Side-chain changes in a minibinder against small nuclear ribonucleoprotein E

The target is small nuclear ribonucleoprotein E from Plasmodiidae: MATTNKKLQKIMTQPINQIFRFFTNKTVVQIWLYDKPDMRIEGIILGFDEYMNMVLDQTKEISVKKNTKKELGKILLKGDTITLIMEVKNEET

The starting design is a minibinder of 67 residues: MKEELLKVLRHILEQAEKEGDVVKEKTTFLVGFISKGRPYIIAFEADDSEDFINTLKDLIEEAKQLN

Predicted structure:
């Protein structure tokens, strides 16, 4: 639905609630990185702060070009490196 | 704020168009950026990759209207 005009203005002032939902639900997320467009991180959010710095666990480093995943465990991501956080609907069993 | 938001949205759009199959089912996305030391988040849903790309384009046009 293309109803973004008024939402864009309102949504930009309250960032924490959206990340809090992923944290509370232990949602597996995929994170896109500004400086490394070939690399993405998948994992669950263990913690975050008001600057979007995040501690992630059960993480996988994804190479988009190679279509490979490498397990990293627990990592810290600096908020200023994150461009996109998306929910992952994995085939996880 | 306007410039930082446009930069991030265009970056994501370029990645989405290059990849072509980012969204397989209805998914919620959070786009984050930092402006003047403050974090901001935009949330939206997309049903498929076409909807994702169109939404990004719409958001870019909306961002151009920011003061």
């Amino acid at each position: 639905m293309a109803t973004t005009n008024k939402k864009l203005q309102k949504i930009m002032t309250q960032p924490i609630n959206q990340i809090f939902r992923f944290f509370t639900n232990k949602t597996v997320v995929q994170i896109w990185l500004y400086d490394k467009p070939d690399m993405r991180i998948e994992g669950i959010i263990l913690g975050f702060d008001e600057y979007m710095n995040m501690v992630l666990d059960q993480t996988k480093e994804i190479s988009v070009k190679k279509n490979t995943k490498k397990e990293l465990g627990k990592i810290l991501l600096k908020g200023d490196t994150i461009t996109l956080i998306m929910e992952v609907k994995n085939e996880e069993t | 704020m306007k410039e930082e938001l446009l930069k991030v949205l265009r970056h994501i759009l370029e990645q989405a168009e290059k990849e072509g199959d980012v969204v397989k089912e209805k998914t919620t996305f959070l786009v984050g950026f930092i402006s003047k030391g403050r974090p901001y988040i935009i949330a939206f849903e997309a049903d498929d990759s076409e909807d994702f790309i169109n939404t990004l384009k719409d958001l870019i046009e909306e961002a151009k209207q920011l003061n």

The site centers on a target strand running from Thr83 to Glu87, which pairs with the binder's first strand through backbone hydrogen bonds. The binder's first helix lies against target Trp32, Tyr34 and Pro37. Its second strand reaches target Pro15, Gln18, Ile19 and Met52, and its second helix meets target Leu8. All structures here, and all judgments of whether a change strengthens, weakens or preserves binding, are computed rather than measured.

1. Introduce I34V and what you get is no real shift in predicted binding. Ile34, on the binder's first strand, rests against target Asp80, whereas valine, one carbon smaller, makes no lasting contact. That contact seems to be worth little, and the starting design remains the best so far.

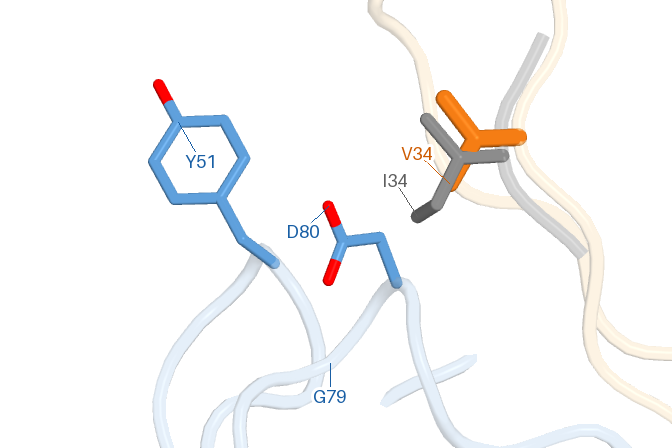
I34V is shown with the old side chain in gray, the new one in orange, and target Tyr51, Gly79 and Asp80 in blue. The close-ups each come from a single predicted structure, whose polar contacts are dashed; the discussion ignores those that don't recur across predictions.

2. The G32V variant is predicted to engage the target far more strongly than the starting design does. Gly32, also on the binder's first strand, offers only a backbone hydrogen bond to target Thr83. Valine keeps that bond and adds packing against target Met52, Ile82 and Ile85, while binder Pro39 and Glu62 pick up contacts elsewhere. Valine likely fills a hydrophobic space that glycine leaves empty, and its branched shape suits a strand. G32V is carried forward.

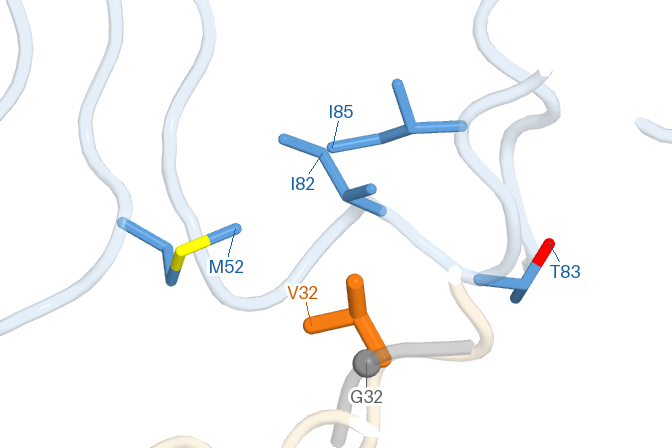
G32V is shown with target Met52, Ile82, Thr83 and Ile85.

3. E25G has no appreciable effect on predicted binding. Glu25 sits in a binder loop against target Lys89, and glycine gives up that contact. Long, charged side chains on a surface often stay mobile and hydrated, which may explain why separating them costs so little. The change is not kept.

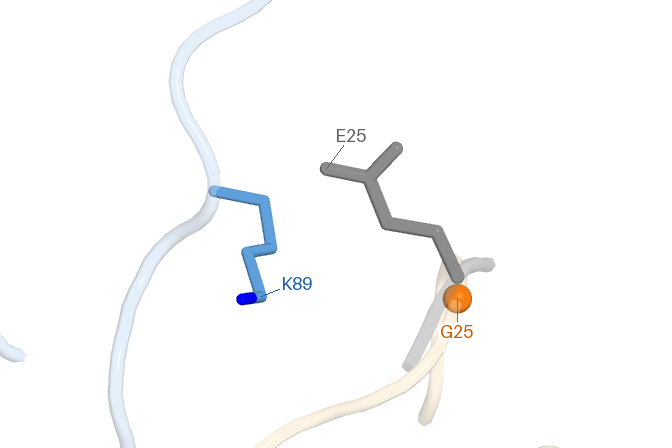
E25G is shown with target Lys89.

4. K7F+H11V is expected to make little difference to binding. On the binder's first helix, Lys7 and His11 both lean on target Tyr34. Phenylalanine maintains the contact from position 7, but valine at 11 has no consistent partner. Making this pair more hydrophobic brings no net benefit, and the candidate is set aside.

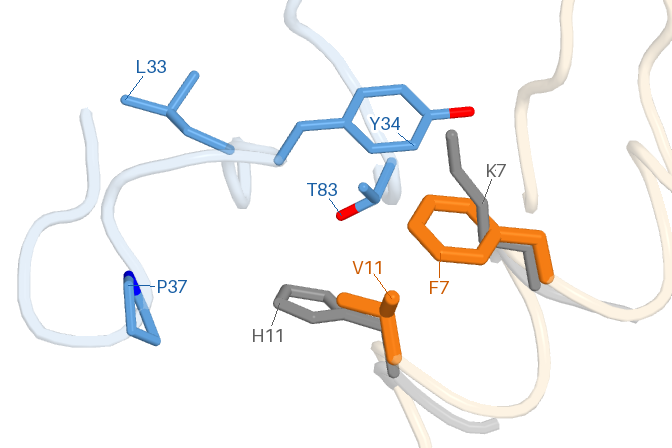
K7F+H11V is shown with target Leu33, Tyr34, Pro37 and Thr83.

5. Following E62L, the modelled complex shows improved binding. Glu62, on the binder's second helix, touches target Thr4, Asn5 and Leu8 and hydrogen-bonds to the Asn5 backbone. Leucine retains only Leu8, a good nonpolar match. Elsewhere, binder Ala43 gains a backbone hydrogen bond with target Met12 and packs against Met12 and Pro15, while binder Met1 and Tyr40 let go of Met12. The gain may come from the leucine pairing, the altered fit of the second strand, or both. E62L joins G32V in the best design so far.

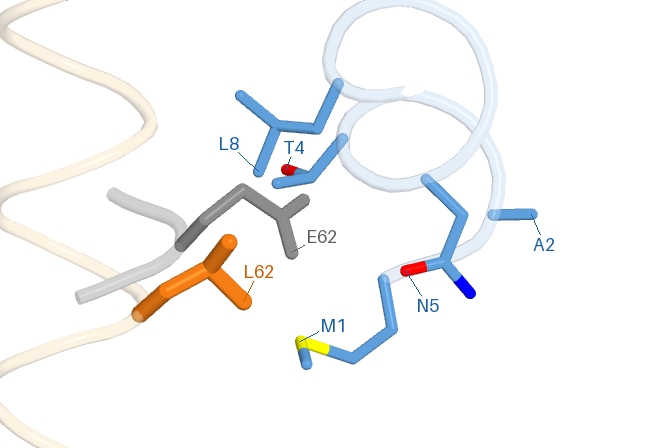
E62L is shown with target Thr4, Asn5 and Leu8.

6. For F44Y, relative to the best design so far, predicted binding deteriorates. Phe44, on the binder's second strand, lies against target Ile11. Tyrosine fails to hold that contact, and neighboring Ala43 loses its backbone bond and packing with target Met12. The added hydroxyl may be hard to accommodate in this nonpolar spot, unsettling the strand. Phe44 stays.

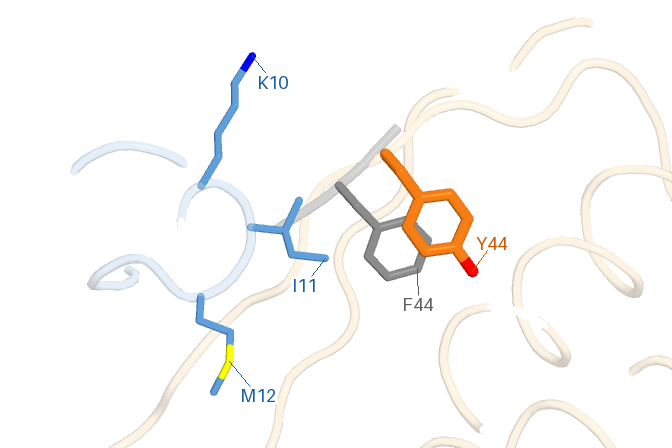
F44Y is shown with target Lys10, Ile11 and Met12.

7. Introduce A43F and the prediction is a decline in binding. Binder Ala43 fits against target Met12 and Pro15, with its backbone bonded to Met12. Phenylalanine exchanges all of this for contact with target Gln18, and the salt bridge from binder Asp51 to target Lys10 also disappears. The ring is plausibly too bulky to let the backbones approach, and it is not adopted.

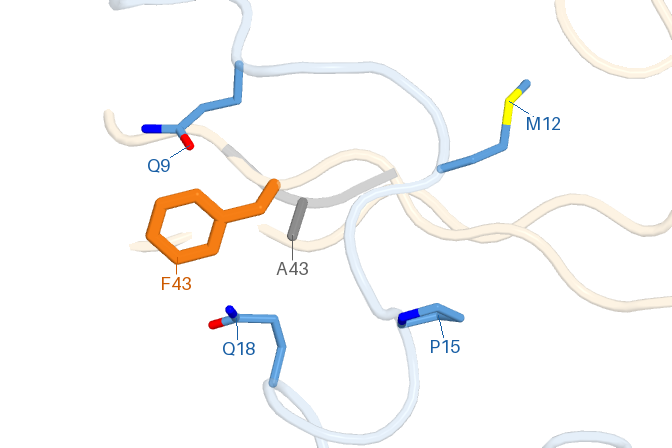
A43F is shown with target Met12, Pro15 and Gln18.

8. The E19W variant is computed to engage the target about as strongly as the best design so far. Glu19, on the binder's first helix, forms a salt bridge with target Arg40. Tryptophan instead lies against target Val64 and Lys65, and binder Gln15 loses its hydrogen bond to the backbone of target Pro37. New packing may roughly offset the lost polar interactions. Glu19 is retained.

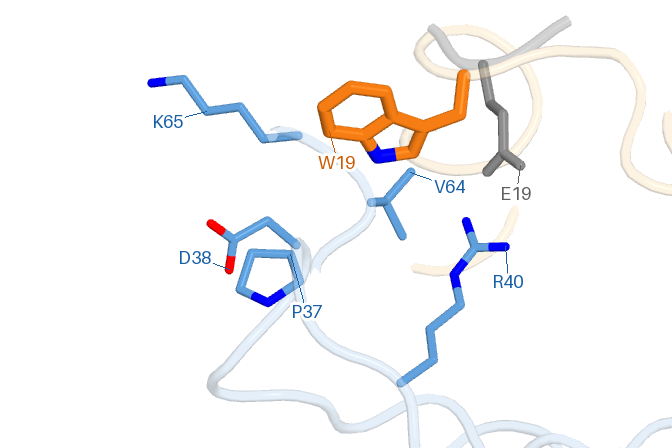
E19W is shown with target Pro37, Arg40, Val64 and Lys65.

9. I34Y leaves predicted binding essentially where it is. Like isoleucine, the binder's new tyrosine touches target Asp80, but it also meets Gly79 and hydrogen-bonds to the backbones of target Tyr51 and Gly79. Binder Gln15 again loses its bond to target Pro37. The extra contacts bring no advantage, perhaps because the new hydrogen bonds only replace bonds to water. The change is dropped.

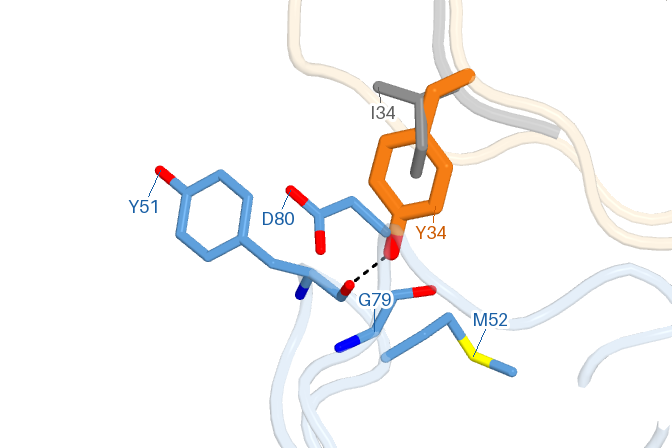
I34Y is shown with target Tyr51, Met52, Gly79 and Asp80.

10. I34T+A43G is expected to improve binding. Binder Thr34 preserves the contact with target Asp80, placing a more polar group beside that acid. Binder Gly43 keeps the backbone bond with target Met12 but gives up alanine's packing against Met12 and Pro15. The contacts do not explain the gain, and neither change is tested alone, so neither can take the credit. Both are carried forward alongside G32V and E62L.

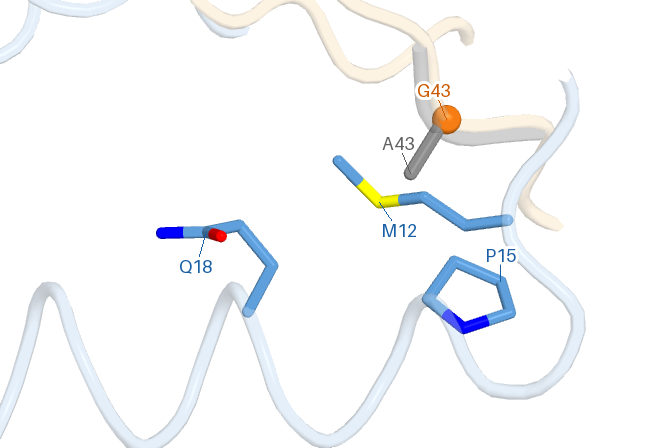
A43G is shown with target Met12, Pro15 and Gln18.

11. Following H11F+Q15T, the complex shows about the same computed binding. Binder His11 touches target Tyr34 and hydrogen-bonds to its backbone. Phenylalanine loses the bond but spreads across target Leu33 through Pro37 and reaches Thr83. One helical turn along, threonine keeps glutamine's contacts with target Trp32 and Pro37. Broader packing may simply compensate for the missing bond, and neither change is kept.

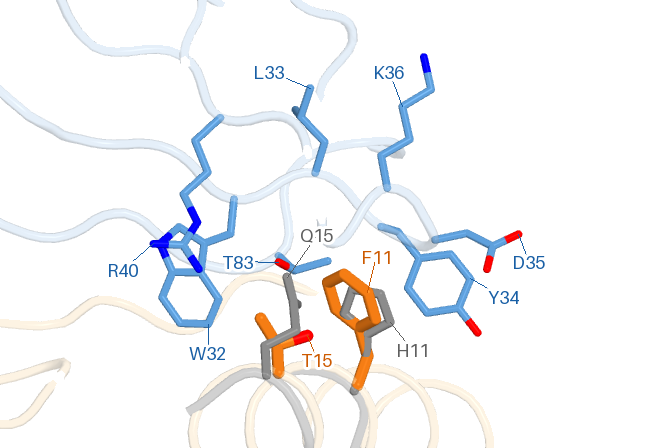
H11F+Q15T is shown with target Trp32, Leu33, Tyr34, Asp35, Lys36 and Thr83.

12. For Q15L, predicted binding persists at the level of the best design so far. Leucine on the binder's first helix meets target Trp32 and Pro37, just as glutamine does. This surface apparently accepts polar and nonpolar partners alike, and Gln15 stays.

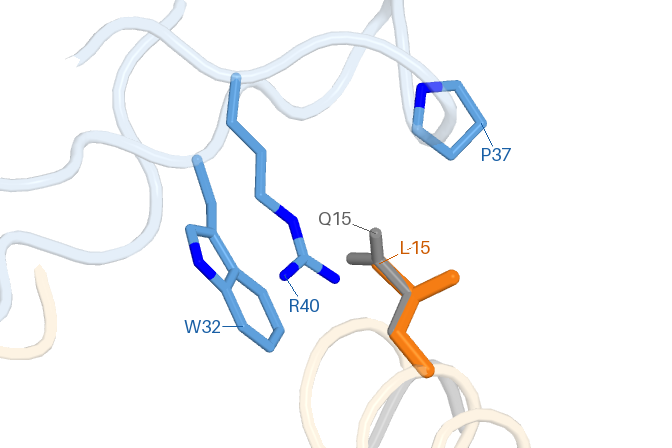
Q15L is shown with target Trp32, Pro37 and Arg40.

13. Introduce G43P and you get weaker predicted binding. Binder Gly43 shares a backbone hydrogen bond with target Met12, whereas proline only touches target Ile11. The bond from binder Glu45 to target Lys10 is among several other losses, though a few contacts form elsewhere. Proline lacks a backbone amide hydrogen and restricts the chain's shape, so it likely disrupts pairing along the second strand. Gly43 remains.

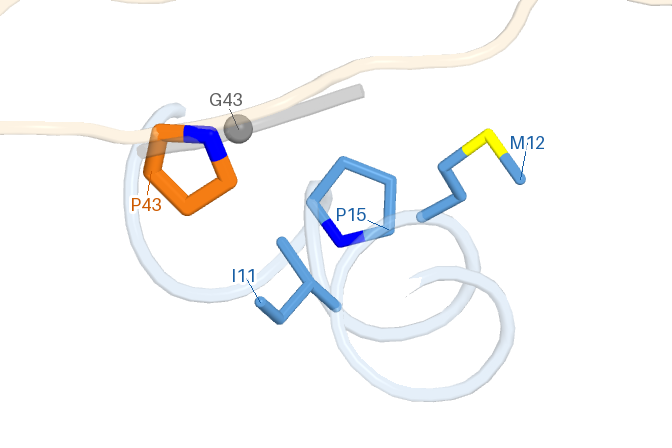
G43P is shown with target Ile11, Met12 and Pro15.

14. The K7Y variant is modelled to bind about as strongly as the best design so far. Tyrosine takes over lysine's contact with target Tyr34, while binder His11 stops packing against that residue. One contact may be displacing another, and the candidate is not taken further.

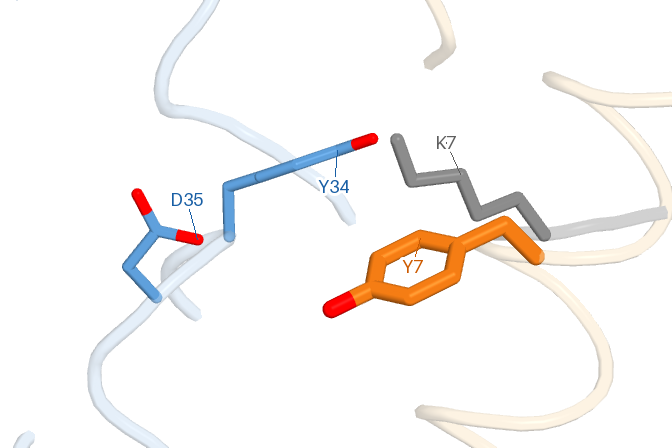
K7Y is shown with target Tyr34 and Asp35.

15. K7V has no clear effect on computed binding. Even the short valine reaches target Tyr34, as lysine does. With charged, aromatic and small branched side chains faring alike, binder position 7 appears permissive. Lys7 is left in place.

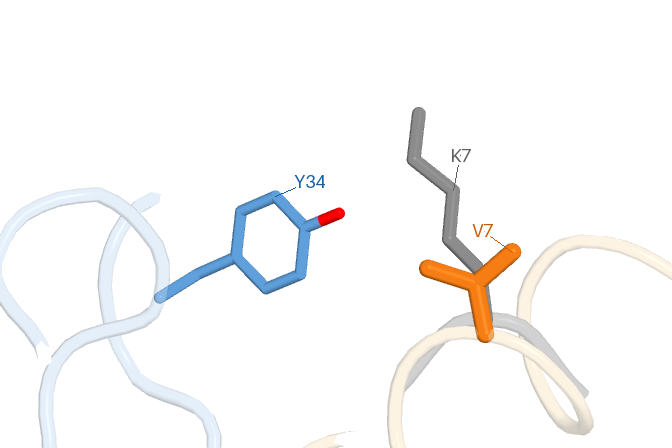
K7V is shown with target Tyr34.

16. G37A+E45I is predicted to make little difference to binding. Binder position 37, in a loop, only grazes target Tyr51 as either glycine or alanine. On the second strand, Glu45 makes a backbone hydrogen bond with target Lys10, whereas isoleucine merely brushes target Lys10 and Met12. That bond seems dispensable in this candidate, and neither change is adopted.

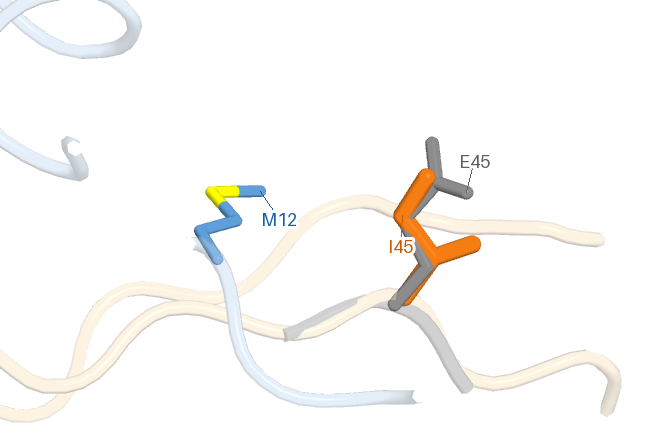
E45I is shown with target Met12.

17. Following I12R+L30Y, the modelled complex shows severely impaired binding. Ile12, on the binder's first helix, nestles against target Trp32, Thr83 and Leu84. Arginine still touches Trp32 and Leu84 and hydrogen-bonds to Thr83, but brings a charge into a largely nonpolar patch. Leu30, on the first strand, contacts target Gln18, Ile19, Phe22 and Ile85. Tyrosine keeps the backbone bond with Ile85, but loses Ile19 and gains packing and a hydrogen bond with target Glu87. The binder also shifts on the target. Buried charge, excess bulk or both could be responsible, and neither change is kept.

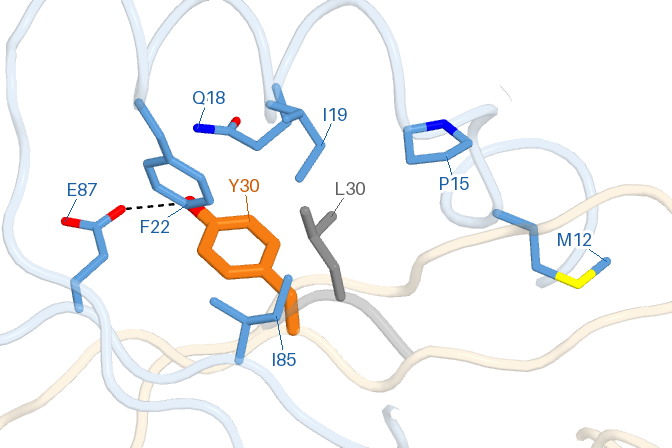
L30Y is shown with target Gln18, Ile19, Phe22, Ile85 and Glu87.

The best design overall is candidate 10, which carries G32V+I34T+A43G+E62L. It is predicted to bind far better than the starting design, and its interface is modelled with confidence.

Its sequence is: MKEELLKVLRHILEQAEKEGDVVKEKTTFLVVFTSKGRPYIIGFEADDSEDFINTLKDLIELAKQLN

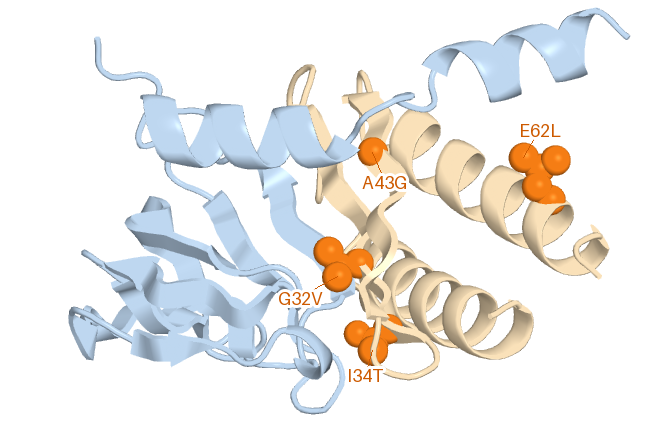
The whole final complex is shown with the target in pale blue, the binder in pale orange, and the side chains that differ from the start as orange spheres.

The predictions favor a binder whose first strand pairs with the target backbone at Thr83, Ile85 and Glu87 and covers the hydrophobic surface alongside. The clearest preference is for valine over glycine at binder position 32, facing target Met52, Ile82 and Ile85. Near the target's N-terminus, they favor leucine at binder position 62 against target Leu8, phenylalanine at 44 against target Ile11, and a small residue at 43 that can bond to the backbone of target Met12. Binder Gly43 with Thr34 is the best combination tried at those two positions.

The predictions argue against phenylalanine or proline at binder position 43, tyrosine at 44, and replacing the aliphatic Ile12 and Leu30 together with arginine and tyrosine. Binder positions 7, 11, 15, 19, 25, 37 and 45 tolerate the changes tried without benefiting from them. Overall, the models favor well-fitted nonpolar side chains and intact backbone pairing over larger residues that merely touch more of the target.